Side-chain changes in a minibinder designed against a nucleotide pyrophosphohydrolase

The target was a nucleotide pyrophosphohydrolase from a Chloroflexota bacterium.

Target sequence: MPPLTVVQAQVDEWAARYWNGQYWPPLANLARLVEEVGEVARAVNQVHGPKRVKPDEEQAEIGGELADALFTLVCIANSTGVDLQRAFDAALEKYQVRDEGRSIS

Starting binder sequence: HFRLADLVLEYEEGGIKFDPDSEEDVKEVSDVVDEVFGDSFSKDQREGIKKIYIAILLLVNEQQ

This is the structural model for those sequences.
Amino acid sequence: MPPLTVVQAQVDEWAARYWNGQYWPPLANLARLVEEVGEVARAVNQVHGPKRVKPDEEQAEIGGELADALFTLVCIANSTGVDLQRAFDAALEKYQVRDEGRSIS
Amino acid sequence: HFRLADLVLEYEEGGIKFDPDSEEDVKEVSDVVDEVFGDSFSKDQREGIKKIYIAILLLVNEQQ
């Protein structure tokens, strides 16, 4: 199975097991995603700010916050019937066209 | 824990319309944004975040 299809299935199985298959409405999950992005920003800013944070432990914290954001994105995709693997592949094709056009000039 | 998601759920599940011209409704969103993001973002940066949440609530209004 494609990797994003596996991730969507894992989150669907989570929803079935713990939420009776009920996702939050997409706009509520969007609000949650914005909160998770704020947590990612905090983790990233700790690397670049004047804070004294141990470098090796910062990657684990960033990874956790990114995973939380990804989980929420997948909830939105599952609840709206989006196939993330197909969407991601289409986005890469779009970016390739955009970026190859810049290289030509 | 997800204070802003809970706020959006209250409007959506409660069938309550957010009024962008109500000082009380706007203050409620603004206060929660400041509380959630105050440690990570400056006051000016949080004004952008408040606009995002107001936009989400206006979309919730349209579903009702």

All structures and effects on binding described here were inferred by computation, and none was observed experimentally.

1. The first candidate carried Y53M in the binder's third helix. The original tyrosine lay against target A31 and V34 and hydrogen-bonded to the target backbone at A31 and E35. Predicted affinity increased relative to the starting design, and the change was kept. Methionine retained only the A31 contact, while binder L4 reached target A31, binder V36 reached target E35, and binder A5 lost target A31. This repacking may have outweighed the loss of the hydrogen bonds.

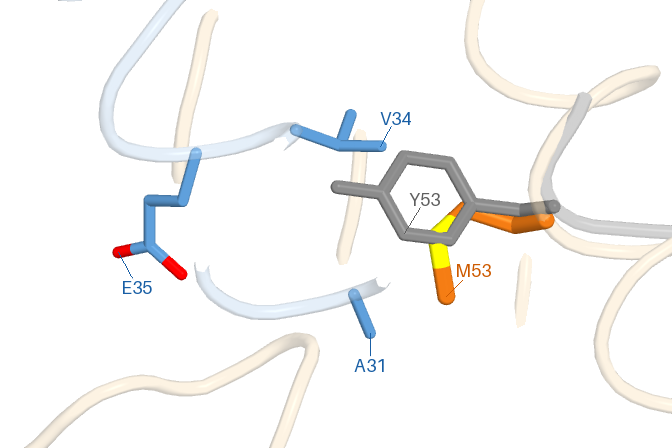
Binder change Y53M, with the old side chain in gray, the new one in orange, and target A31, V34 and E35 in blue. The close-ups each come from a single predicted structure, whose polar contacts are dashed; some don't hold up in repeat predictions, and the text doesn't count them.

2. In F41N/I56F/V60F, the binder lost a loop phenylalanine that rested on target G38 and A41, along with third-helix I56 and V60, which touched target L30 and L27, respectively. The combination was predicted to be very harmful to binding compared with the best design so far. No reliable arrangement of the complex emerged. Removing a nonpolar contact or crowding the helix with two rings could have been responsible.

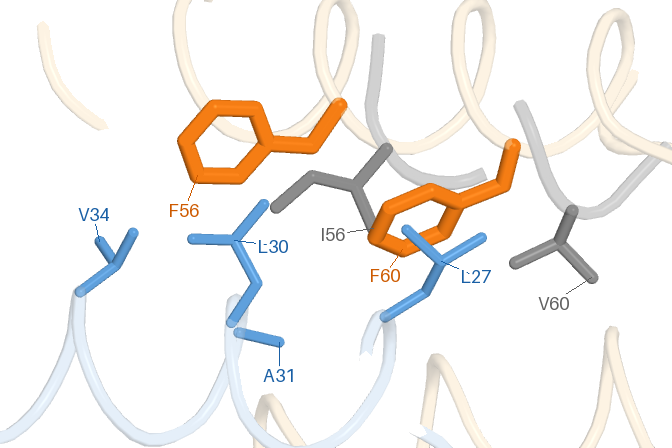
Binder changes I56F/V60F near target L27, L30, A31 and V34.

3. The single change I56L replaced the third-helix isoleucine that touched target L30. The mutant was expected to bind less avidly than the best design so far. Leucine met target L27 and A31 instead, while binder M53 lost its contact with A31 and binder L59 lost its own with L27. Because the two side chains are equal in size, the different branching probably disturbed the neighbors' packing.

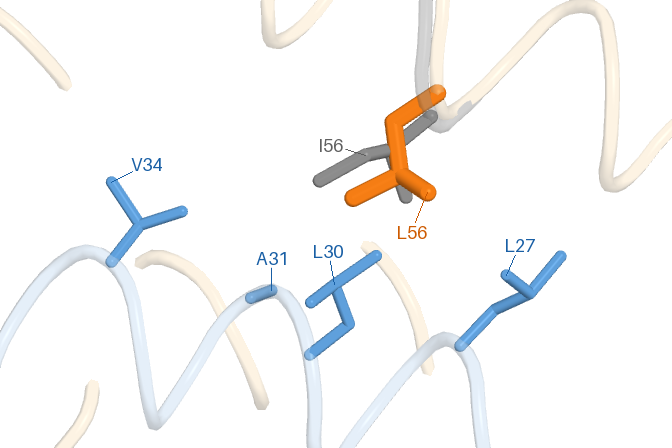
Binder change I56L beside target L27, L30, A31 and V34.

4. Candidate F2M/A5Y/V60E altered F2 in the binder's opening loop, which contacted target W24, R32, E35 and E36; first-helix A5, which lay against target W24 and R32; and V60, which touched target L27. Predicted affinity fell far below that of the best design so far, and the binder could not be placed with confidence. Plausible causes included the lost ring at position 2, excess bulk at 5 and a charge beside the target's leucine.

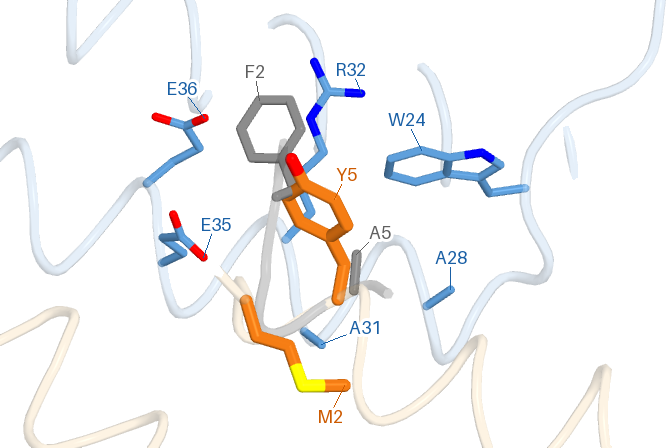
Binder changes F2M/A5Y among target W24, A28, A31, R32, E35 and E36.

5. The changes R3P/D6N/E12Q all lay in the binder's first helix. R3 had a backbone hydrogen bond to target E35, D6 had no lasting target contact, and E12 rested on target P25. Together they were predicted to benefit binding, and this candidate became the best design so far. P3 only grazed target E35, N6 brushed target W24, and Q12 stayed on target P25. These contacts did not explain the gain. Proline may have stabilized the helix start, or removing two acidic groups may have suited a site bearing glutamates.

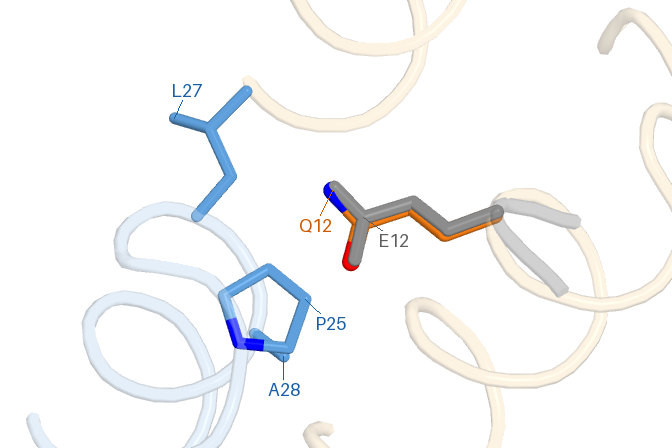
Binder change E12Q near target P25, L27 and A28.

6. Candidate F2R/L9I/Q63M replaced binder F2, then in contact with target W24, R32 and E35; first-helix L9, which met target W24 and A28; and third-helix Q63, which just reached target L27. The mutant was expected to bind far less avidly than the best design so far. Its position was too uncertain to assign contacts. Arginine might have been repelled by target R32, although the other changes could also have contributed.

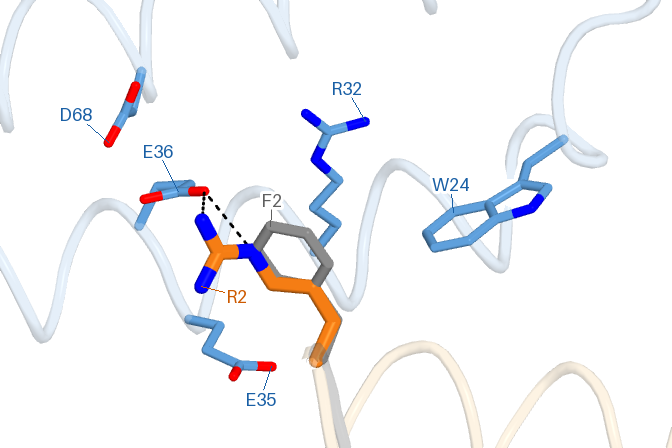
Binder change F2R with target W24, R32, E35, E36 and D68.

7. In F2M/V60H, methionine replaced the binder ring lying against target W24, R32 and E35, and histidine replaced the valine on target L27. Computed affinity decreased sharply relative to the best design so far, and no dependable binding mode was found. A flexible chain may have substituted poorly for the flat ring, or a polar histidine may have been ill suited to the leucine.

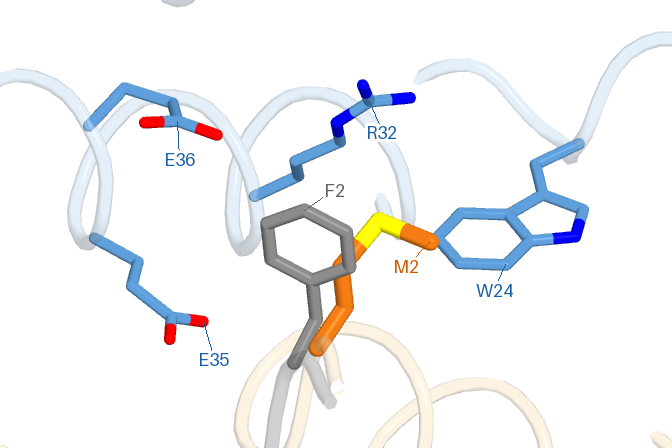
Binder change F2M beside target W24, R32, E35 and E36.

8. Candidate V32L/M53Y changed a second-helix valine with no persistent target contact and returned tyrosine to binder position 53, where methionine touched target A31. The pair was predicted to be beneficial relative to the best design so far and was carried forward. Y53 again lay on target A31 and V34 and bonded to the backbone of A31 and E35. Binder A5 and I56 regained target A31, while L32 stayed off the interface. Since removing this tyrosine had earlier been favorable, its value may have depended on the surrounding sequence, or L32 may have helped indirectly.

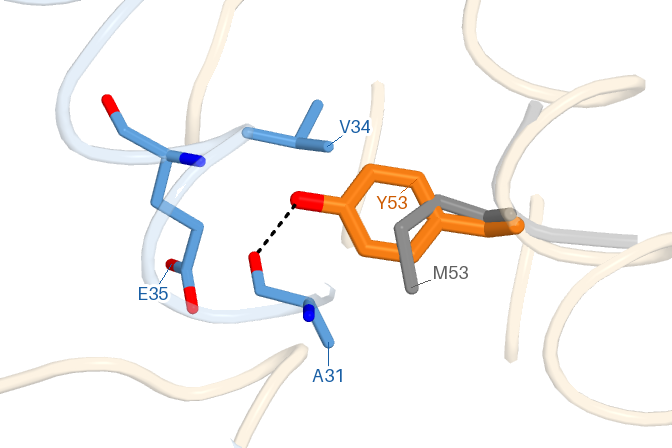
Binder change M53Y near target A31, V34 and E35.

9. The change F2E put an acid in place of the binder's loop phenylalanine, which contacted target R32, E35 and E36. The mutant was expected to bind less avidly than the best design so far. E2 still touched target R32 and E35 and formed a salt bridge with R32, but it sat near the like charge of target E36, and binder L4 lost its backbone hydrogen bond to target E35. The salt bridge apparently did not repay these costs and the loss of the ring.

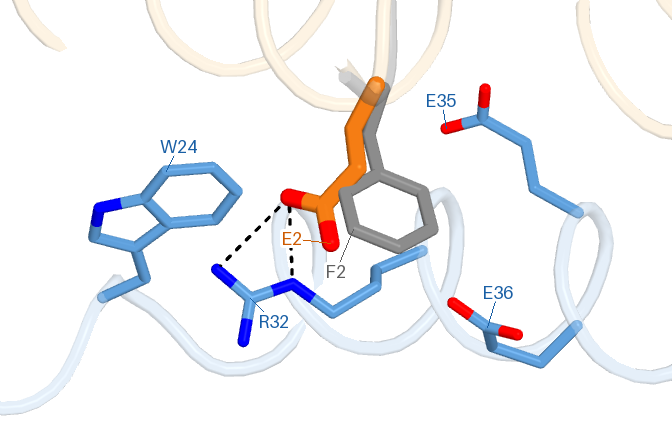
Binder change F2E among target W24, R32, E35 and E36.

10. Candidate F2L/A5S replaced the same phenylalanine together with binder A5, which nestled against target W24, A31 and R32 and had a backbone hydrogen bond to target E35. Predicted affinity was much lower than for the best design so far. L2 kept target R32 and E35 but lost E36. S5 lost target A31 while adding hydrogen bonds to target E35 and the R32 backbone, and binder S40 came to rest on target R42. The extra polar bonds seemingly could not replace the fit of the ring, the alanine or both.

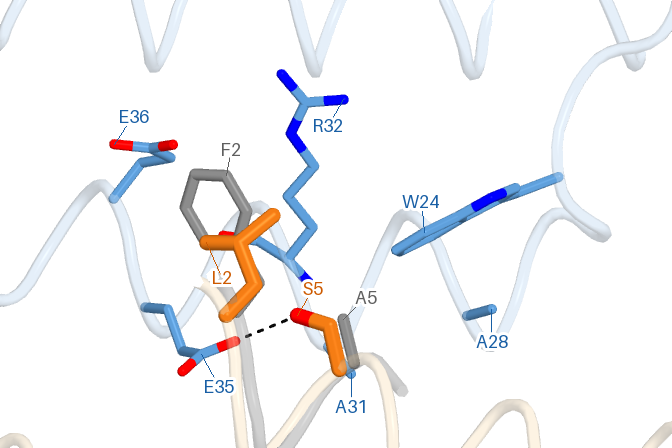
Binder changes F2L/A5S with target W24, A28, A31, R32, E35 and E36.

11. The pair A5V/V60F enlarged the binder alanine among target W24, A31 and R32 and the valine on target L27. It was predicted to be severely harmful relative to the best design so far. The resulting complex was too uncertain to interpret. A branched side chain may not have fitted at position 5, or the ring at 60 may have held the third helix away.

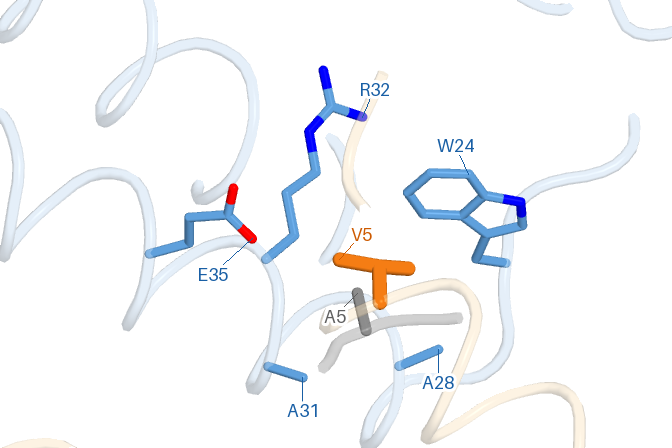
Binder change A5V near target W24, A28, A31, R32 and E35.

12. Candidate P3R/N6D/Y53F reverted binder P3 and N6, which lightly touched target E35 and W24, respectively, and removed the hydroxyl from Y53, which bonded to the target backbone. The mutant was expected to bind far less avidly than the best design so far. R3 recovered its backbone bond to target E35, and D6 still grazed target W24. F53 remained on target A31 and V34 without hydrogen bonds. A ring covering backbone groups without bonding to them may have been costlier than flexible methionine, but the reversions could also have mattered.

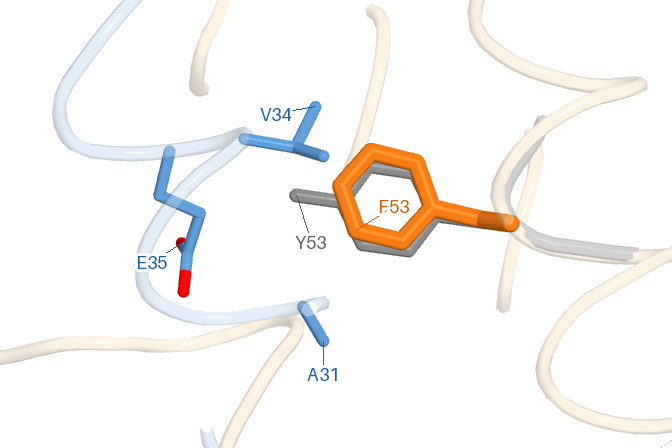
Binder change Y53F beside target A31, V34 and E35.

13. In L9Y/F41L/Q63L, the binder residues replaced were L9, against target W24, P25 and A28; F41, against target G38 and A41; and Q63, at the edge of target L27. Computed affinity dropped steeply relative to the best design so far, with no trustworthy placement of the binder. Tyrosine may have been too large for its site, or leucine at 41 too small to cover the flat glycine and alanine surface.

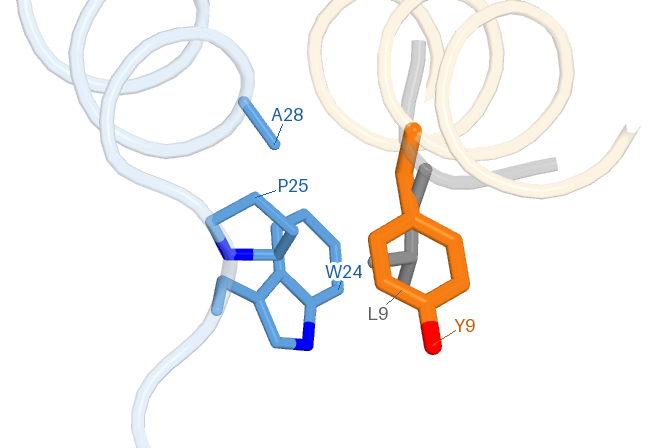
Binder change L9Y near target W24, P25 and A28.

14. The change L57F enlarged a third-helix residue that made no consistent contact with the target. It was predicted to be essentially inconsequential for binding, and the best design so far was retained. F57 also stayed off the target, which probably explained the tolerance, although binder F41 lost its contact with target G38.

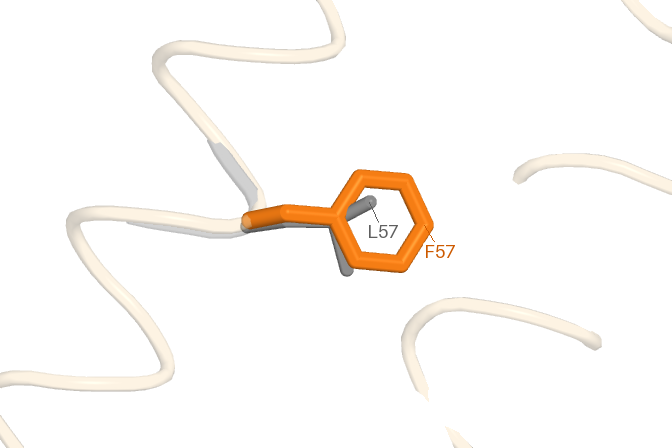
Binder change L57F, with no target residue close enough to be drawn.

15. Candidate I49V shortened another third-helix residue lacking a regular partner on the target. The mutant was expected to bind about as avidly as the best design so far and was not adopted. V49 likewise remained outside the interface. Binder S40 gained a hydrogen bond to the backbone of target G38, apparently with little net effect.

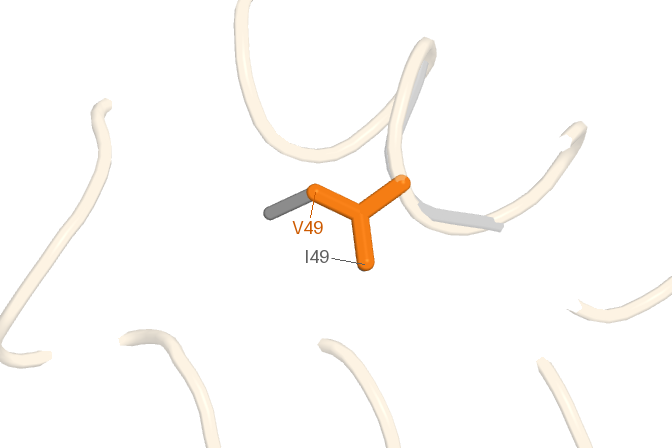
Binder change I49V, with no target residue near enough to appear.

16. Candidate G38K/I49V/L57F joined those two changes to a lysine replacing the binder's own G38, in its second helix. None of the old residues consistently touched the target. Predicted affinity increased relative to the best design so far, and all three changes were kept. The new residues also stayed off the interface, but binder V36 met target E35, binder S40 settled on target G38 and bonded to its backbone, and binder I56 lost target A31. Lysine favors helices more than glycine does and may have steadied this segment. Although the other two changes were neutral separately, G38K was never tried alone, so a joint effect remained possible.

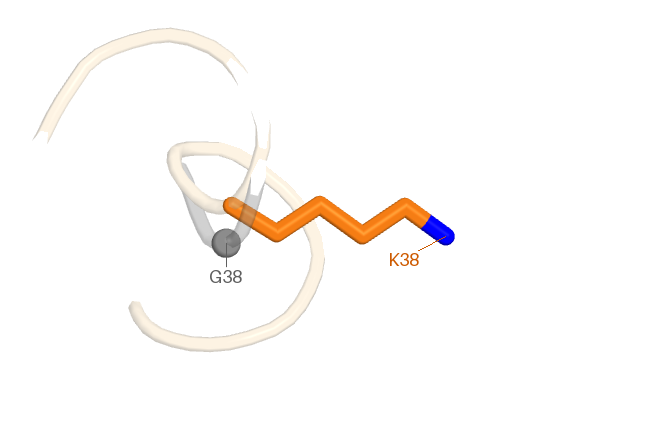
Binder change G38K, with no target residue close enough to be shown.

This last candidate was the best overall. It differed from the start by R3P/D6N/E12Q/V32L/G38K/I49V/L57F and was predicted to bind far better, with a confidently modelled interface.

Final binder sequence: HFPLANLVLEYQEGGIKFDPDSEEDVKEVSDLVDEVFKDSFSKDQREGVKKIYIAIFLLVNEQQ

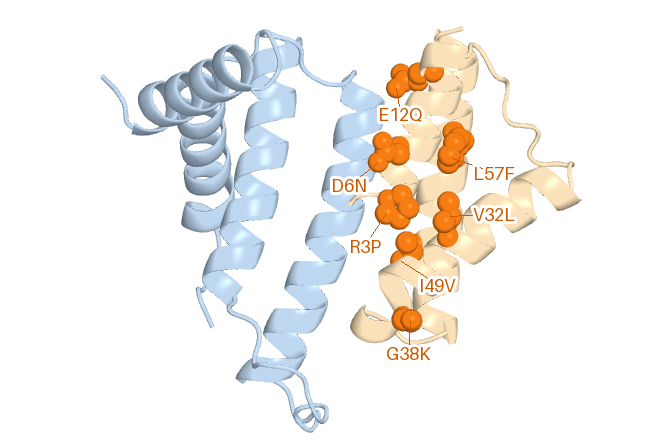
The final complex, with the target in pale blue, the binder in pale orange and the side chains that differ from the start as orange spheres.

Overall, the predictions favored a largely nonpolar binder face over the target stretch from W24 to A41, supported by backbone hydrogen bonds from binder L4 and A5 to target E35. Near the binder's amino terminus, they favored phenylalanine at 2 against target R32, E35 and E36, a small alanine at 5 among target W24, A31 and R32, and aliphatic V8 and L9 around target A28. Binder F37 and F41 covered target G38, whose backbone bonded to binder S40. In the third helix, isoleucine was preferred to leucine at 56, beside target L30, while binder L59 and V60 met target L27. Tyrosine and methionine at 53 each appeared in an improved candidate, with the hydrogen-bonding tyrosine present in the best.

The predictions disfavored an acid at binder position 2. They also disfavored every combination that removed the ring at 2 or 41, enlarged 5 or 60, replaced L9 or placed phenylalanine at 53, although these effects were not isolated. What they favored was preserving those close-fitting residues while adjusting the edge of the interface and the helices behind it.